Student: The target is an Lrp/AsnC family transcriptional regulator: MVNGYILVKTSAGTALRVLGEIKKIEQVTKACAVAGLYDIIVEFSVERVEDTAKLIVDKIHAIEGVTDTQTFICVSS

The starting binder is an antibody Fv: VH: QVQLVQSGAEVRKPGASVKVSCKASGDSFSNYIISWVRQAPGQGLEWMGSILPIYGMTAYAQKFQGRVTITADESTSTAYMELSSLRSEDTAIYYCARDSDPGAGFDSWGKGTLVTVSS VL: DIQMTQSPSTLSASIGDRVTITCRASEGISKRLAWYQQKPGKAPKLLIYKASNLQSGAPSRFSGSGSGTDFTLTISSLQPDDFATYYCQQDYKDSATFGGGTKLEIK

Where do they meet?

Tutor: Mainly along the target's helix from Ala15 to Lys24 and the loop before it, flanked by Ala31 and Ala33 on a strand and Glu64 in another loop. Binder residues carry a VH or VL label and are numbered sequentially along each chain; unlabelled residues are the target's. All structures and outcomes here are computed, and none is measured.

Student: Each design builds on the best so far, the parent. The first changes VH tyrosine 55 to leucine and VL aspartate 91 to tryptophan. The tyrosine rests on Leu19 and Ala31, and the aspartate's backbone hydrogen-bonds to Arg17. What happens?

Tutor: Computed binding goes down sharply. No reliable pose emerges, so contacts cannot explain the drop.

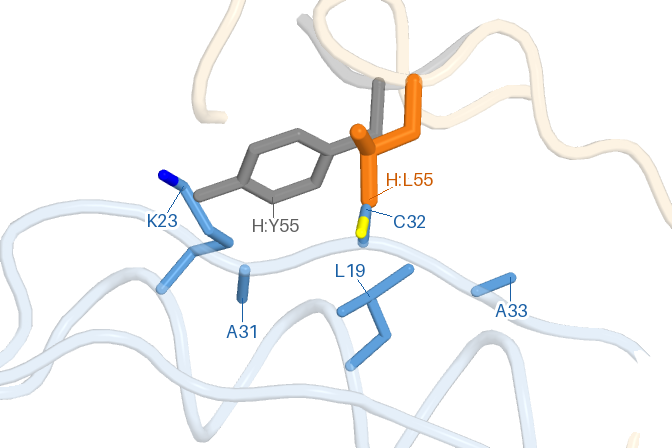
VH tyrosine 55 to leucine near Leu19 and Ala31, with the old side chain gray, the new one orange and target residues blue. These views use one predicted model apiece and draw its polar contacts as dashes; the text goes by what most predictions agree on, which may be fewer bonds.

Student: What about VH proline 102 to arginine with VL lysine 93 to leucine? The proline lies against Gly20, Glu21 and Lys24; the lysine touches Gly13 and hydrogen-bonds to Ala12's backbone.

Tutor: This ranks far lower, with no dependable placement. A long arginine may not fit where compact proline meets the helix, though either replacement could be responsible.

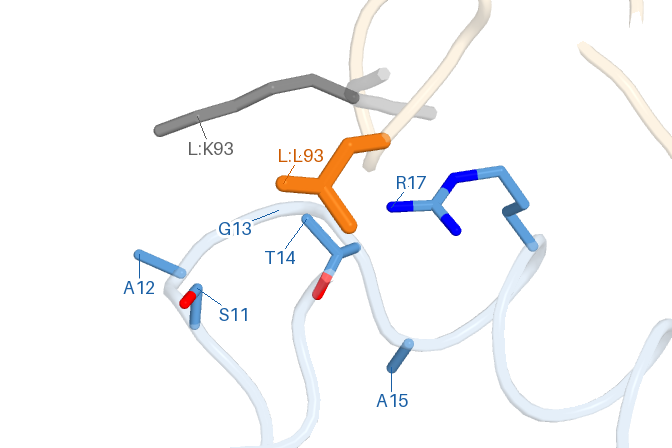
VL lysine 93 to leucine near Ala12 and Gly13, overlaid on the parent's pose.

Student: Next are VL arginine 32 to threonine and VL aspartate 94 to tyrosine. The arginine forms salt bridges with Glu21 and Glu64 beside the like-charged Arg17. The aspartate hydrogen-bonds to the backbone of Gly13, Ala15, Leu16 and Arg17.

Tutor: The pair is expected to reduce affinity greatly, and its pose is uncertain. Aspartate suits the exposed backbone amides at the start of a helix, so losing that cap may contribute.

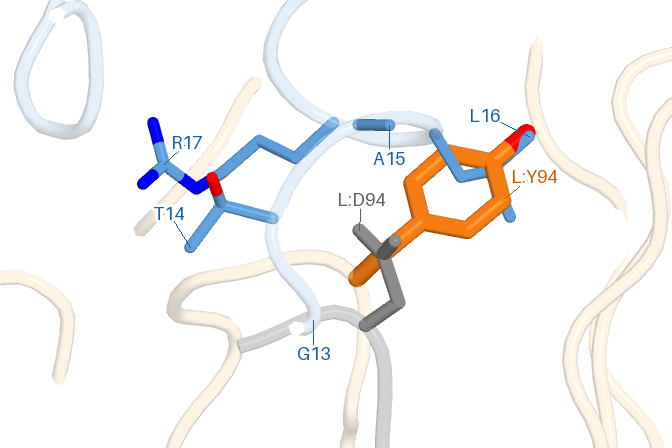
VL aspartate 94 to tyrosine beside Gly13 through Arg17, overlaid on the parent's pose.

Student: And VH tyrosine 32 to asparagine with VH isoleucine 33 to alanine? The tyrosine has no steady target contact, while the isoleucine touches Leu16.

Tutor: That design ranks lower. Its contacts are unresolved, but alanine plausibly leaves the hydrophobic Leu16 less covered.

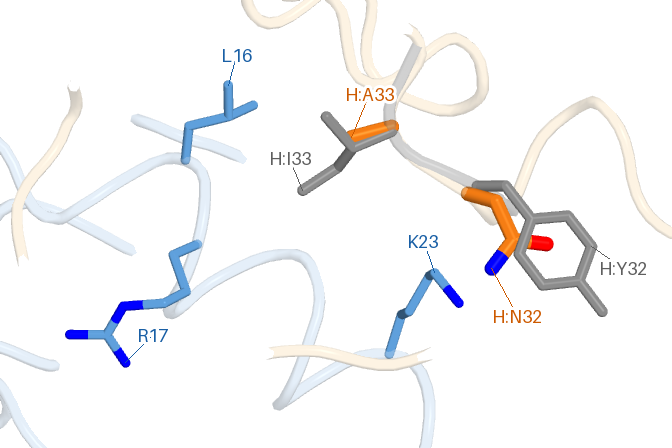
VH tyrosine 32 to asparagine and VH isoleucine 33 to alanine near Leu16 and Lys23, on the parent's pose.

Student: Suppose VH proline 102 to arginine comes with VL aspartate 94 to serine, altering the contact around Gly20 and the helix cap?

Tutor: Computed binding goes far down, leaving no trustworthy pose. Serine can cap helices but lacks aspartate's charge; its effect cannot be separated from the arginine's.

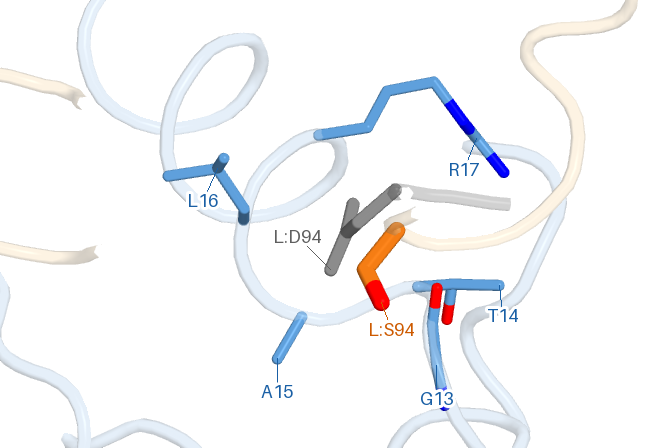
VL aspartate 94 to serine beside Ala15, Leu16 and Arg17, on the parent's pose.

Student: How about VH methionine 57 to alanine and VH proline 102 to isoleucine? The methionine nestles against Ala15, Leu16 and Ala33, with the proline farther along the helix.

Tutor: Together they are predicted to diminish binding severely. Without a reliable structure, lost hydrophobic packing and crowding near Gly20 are only possibilities.

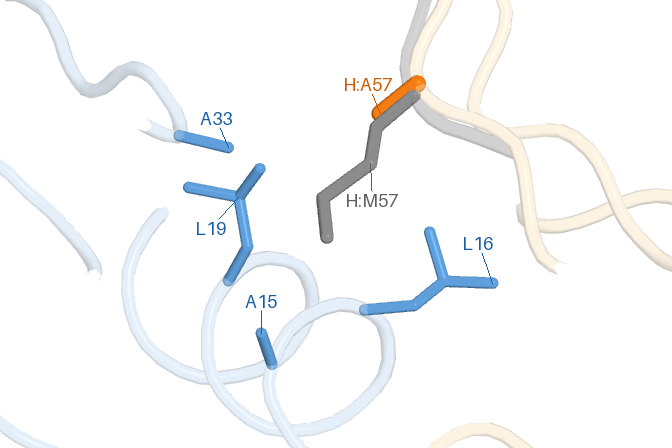
VH methionine 57 to alanine near Ala15, Leu16 and Ala33, on the parent's pose.

Student: What does VL tyrosine 92 to serine do alone? The tyrosine contacts Thr14 and Glu64, and its backbone hydrogen-bonds to Arg17.

Tutor: It is expected to reduce affinity, and the pose is unsettled. Serine retains the backbone groups, which suggests that the ring's packing matters.

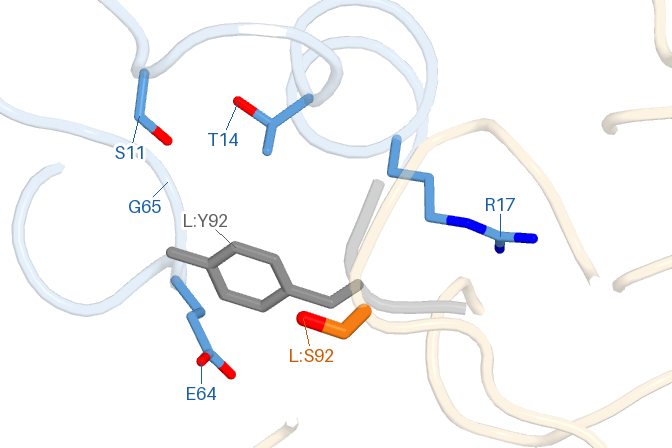
VL tyrosine 92 to serine near Thr14, Arg17 and Glu64.

Student: Then come VH aspartate 101 to tyrosine and VL serine 30 to asparagine. The aspartate grazes Lys24, and the serine hydrogen-bonds to Glu64.

Tutor: The design ranks much lower and cannot be placed reliably. The longer asparagine might disturb the bond to Glu64, but neither replacement is isolated.

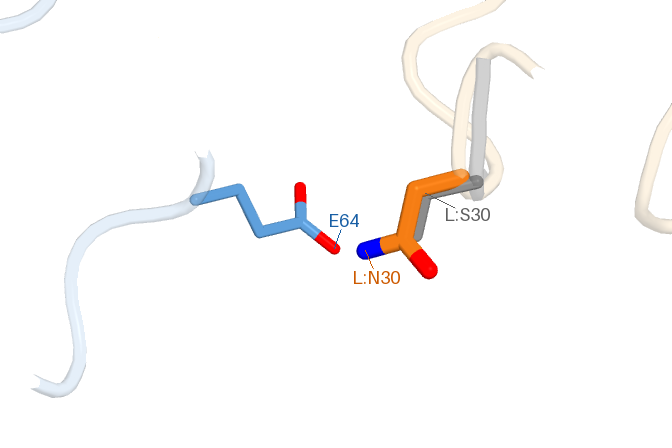
VL serine 30 to asparagine beside Glu64, on the parent's pose.

Student: What of VH leucine 52 to methionine with VL arginine 32 to aspartate? The leucine touches Leu19, and the arginine pairs with Glu21 and Glu64.

Tutor: Computed binding goes down steeply, with no clear pose. Repulsion between aspartate and those glutamates is one plausible cause.

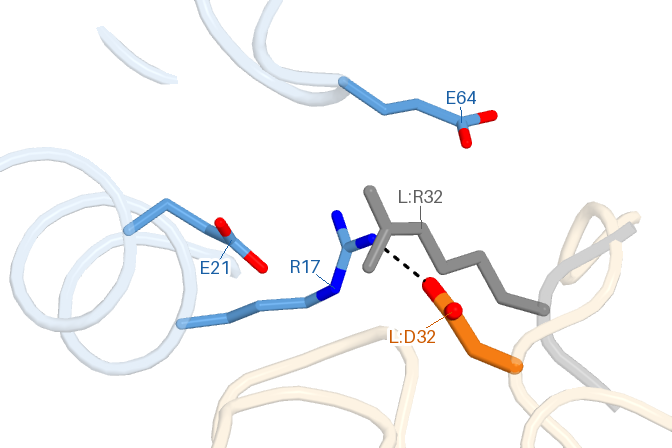
VL arginine 32 to aspartate among Arg17, Glu21 and Glu64.

Student: And VL aspartate 91 to glutamine with VL aspartate 94 to leucine? The former bonds to Arg17 through its backbone, and the latter caps the helix.

Tutor: This is predicted to diminish binding greatly. The geometry is uncertain, but leucine's side chain cannot accept the capping hydrogen bonds, which probably contributes.

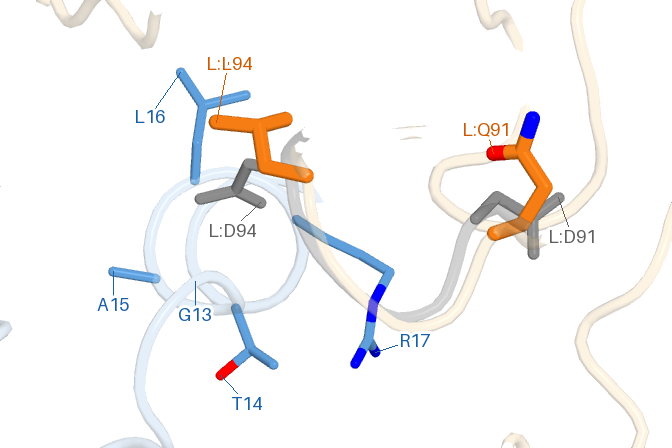
VL aspartate 91 to glutamine and VL aspartate 94 to leucine beside Gly13 through Arg17.

Student: Still from the starting binder, take VH asparagine 31 to aspartate and VL aspartate 91 to tryptophan. The asparagine only brushes Lys23, and VL Asp91 has that backbone bond to Arg17.

Tutor: Computed binding goes up, and this becomes the parent. Both contacts persist, while VL Lys93 loses its hold on Ala12 and Gly13. The contacts do not explain the gain, though VH Asp31 may suit the positive charge of Lys23 and Lys24.

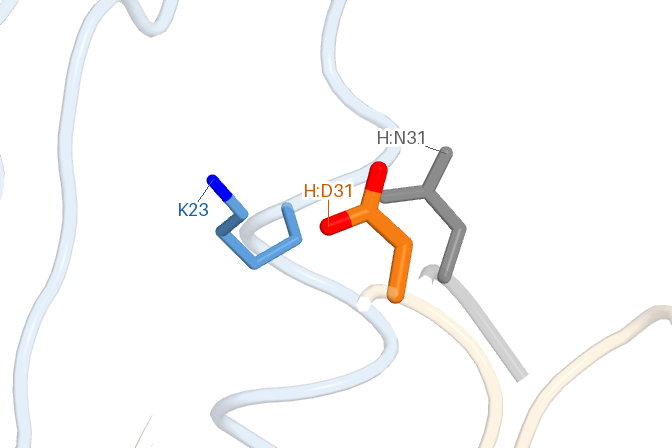
VH asparagine 31 to aspartate near Lys23.

Student: What about VH tyrosine 55 to alanine? In this parent, the tyrosine lies against Leu19, Lys23 and Ala31 and hydrogen-bonds to Ala31's backbone.

Tutor: It ranks higher and is carried forward. Alanine hardly reaches Leu19, and VH Ser100 loses a backbone bond to Lys24, so the contacts offer no explanation. Perhaps a small residue lets the loop settle more easily than tyrosine or leucine does.

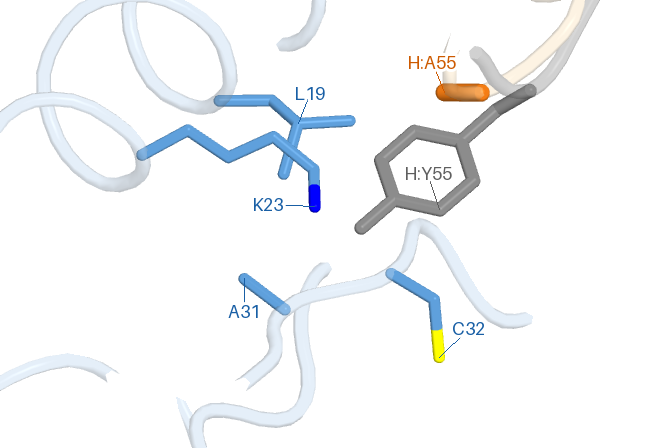
VH tyrosine 55 to alanine near Leu19, Lys23 and Ala31.

Student: How does VL arginine 32 to threonine fare alone? The arginine still presses on Arg17 and bridges to Glu21 and Glu64.

Tutor: It is expected to reduce affinity. Threonine just grazes Glu64. Losing the salt bridges and packing seemingly outweighs new contacts made by VH Ile33, VL Trp91 and VL Tyr92.

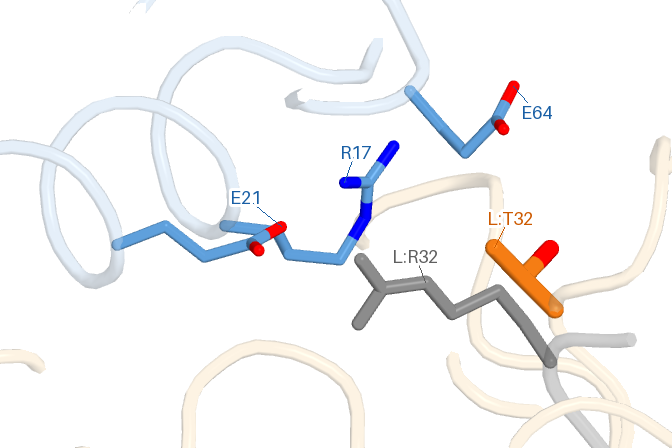
VL arginine 32 to threonine among Arg17, Glu21 and Glu64.

Student: And VL arginine 32 to tryptophan with VL lysine 93 to leucine? The arginine has those same partners, while the lysine now only skims Ala12, Gly13 and Thr14.

Tutor: Computed binding goes down. Tryptophan packs against Arg17 and Glu64 and hydrogen-bonds to the latter, and leucine stays peripheral. VL Trp91 loses its backbone bond to Arg17, so the bulky ring may displace its neighbours, although the leucine could also matter.

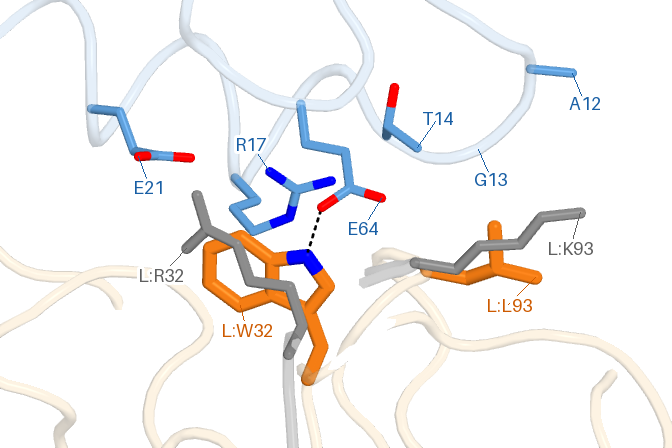
VL arginine 32 to tryptophan and VL lysine 93 to leucine near Gly13, Arg17 and Glu64.

Student: What about VL arginine 32 to leucine, again replacing the residue between Arg17, Glu21 and Glu64?

Tutor: This is predicted to boost binding and becomes the parent. Leucine rests against Arg17 and Glu64. VL Trp91 gains packing with Arg17, VL Tyr92 reaches Gly65, and VL Lys93 regains its bond to Ala12. Leucine probably relieves the repulsion from Arg17 while filling a space for which threonine is too small and tryptophan perhaps too large.

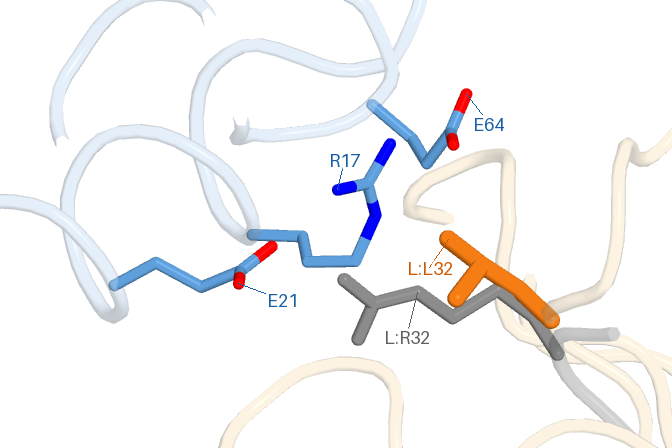
VL arginine 32 to leucine among Arg17, Glu21 and Glu64.

Student: Next are VH tyrosine 32 to histidine and VH aspartate 107 to glycine. The tyrosine now leans on Lys24, and the aspartate has no lasting target contact.

Tutor: The design ranks higher, so both are kept. Histidine hydrogen-bonds to Lys24, as does the backbone of VH Asp31, while glycine makes no steady contact. A close approach of like charges between VH Asp101 and Glu21 also disappears. Either effect may help, and neither replacement can take sole credit.

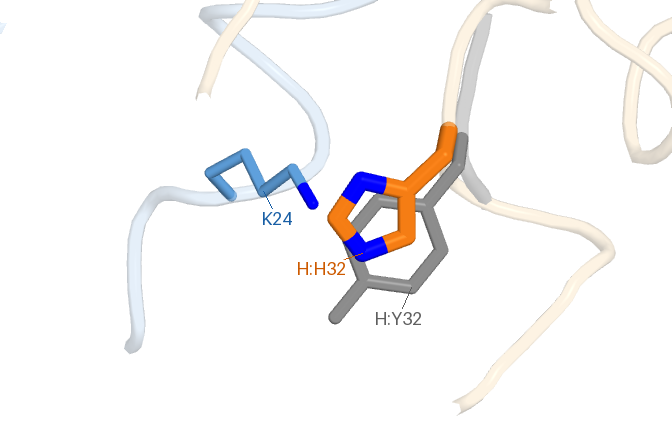
VH tyrosine 32 to histidine beside Lys24.

Student: And VH isoleucine 54 to phenylalanine with VH aspartate 101 to tyrosine? The isoleucine contacts Lys23, and the aspartate scarcely meets Lys24.

Tutor: The pair is expected to enhance affinity and is retained. Phenylalanine covers Leu19 and Lys23, tyrosine lies against Glu21 and Lys24, and VH Leu52 gains contact with Gly20. Together the rings probably bury more of the helix. The same tyrosine ranks far lower alongside VL Asn30 in the starting binder, so context appears to matter.

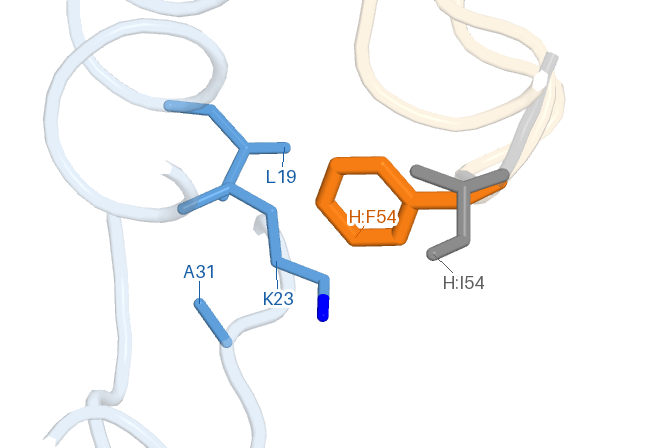
VH isoleucine 54 to phenylalanine near Leu19, Lys23 and Ala31.

Student: Which design is best overall?

Tutor: That last one, which ranks far higher than the start and has a confidently predicted interface. It carries VH Asp31, VH His32, VH Phe54, VH Ala55, VH Tyr101, VH Gly107, VL Leu32 and VL Trp91: VH: QVQLVQSGAEVRKPGASVKVSCKASGDSFSDHIISWVRQAPGQGLEWMGSILPFAGMTAYAQKFQGRVTITADESTSTAYMELSSLRSEDTAIYYCARDSYPGAGFGSWGKGTLVTVSS VL: DIQMTQSPSTLSASIGDRVTITCRASEGISKLLAWYQQKPGKAPKLLIYKASNLQSGAPSRFSGSGSGTDFTLTISSLQPDDFATYYCQQWYKDSATFGGGTKLEIK

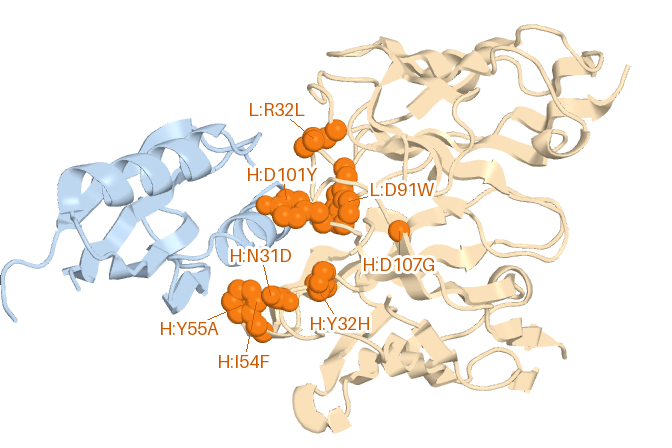
The final complex, with the target pale blue, the binder pale orange and side chains that differ from the start as orange spheres.

Student: So what does this target want from a binder?

Tutor: The predictions favor VL Asp94 capping the helix, aromatic VL Tyr92 over the neighbouring loops, and a medium-sized nonpolar side chain at VL position 32. VL Trp91 adds cover for Arg17, and VL Ser30 bonds to Glu64. Around Leu16 and Leu19, they favor hydrophobic VH Ile33, VH Leu52, VH Phe54 and VH Met57, with a small residue at VH position 55. Toward Lys24, compact VH Pro102 and aromatic VH Tyr101 supply packing, while VH Asp31 provides a salt bridge and VH His32 a hydrogen bond.

They disfavor shrinking VL Tyr92 to serine or placing threonine at VL position 32. On the weaker evidence of paired replacements, they also disfavor an acidic or very bulky residue at that position, replacing VL Asp94 or VH Pro102, and trimming the side chains that cover Leu16.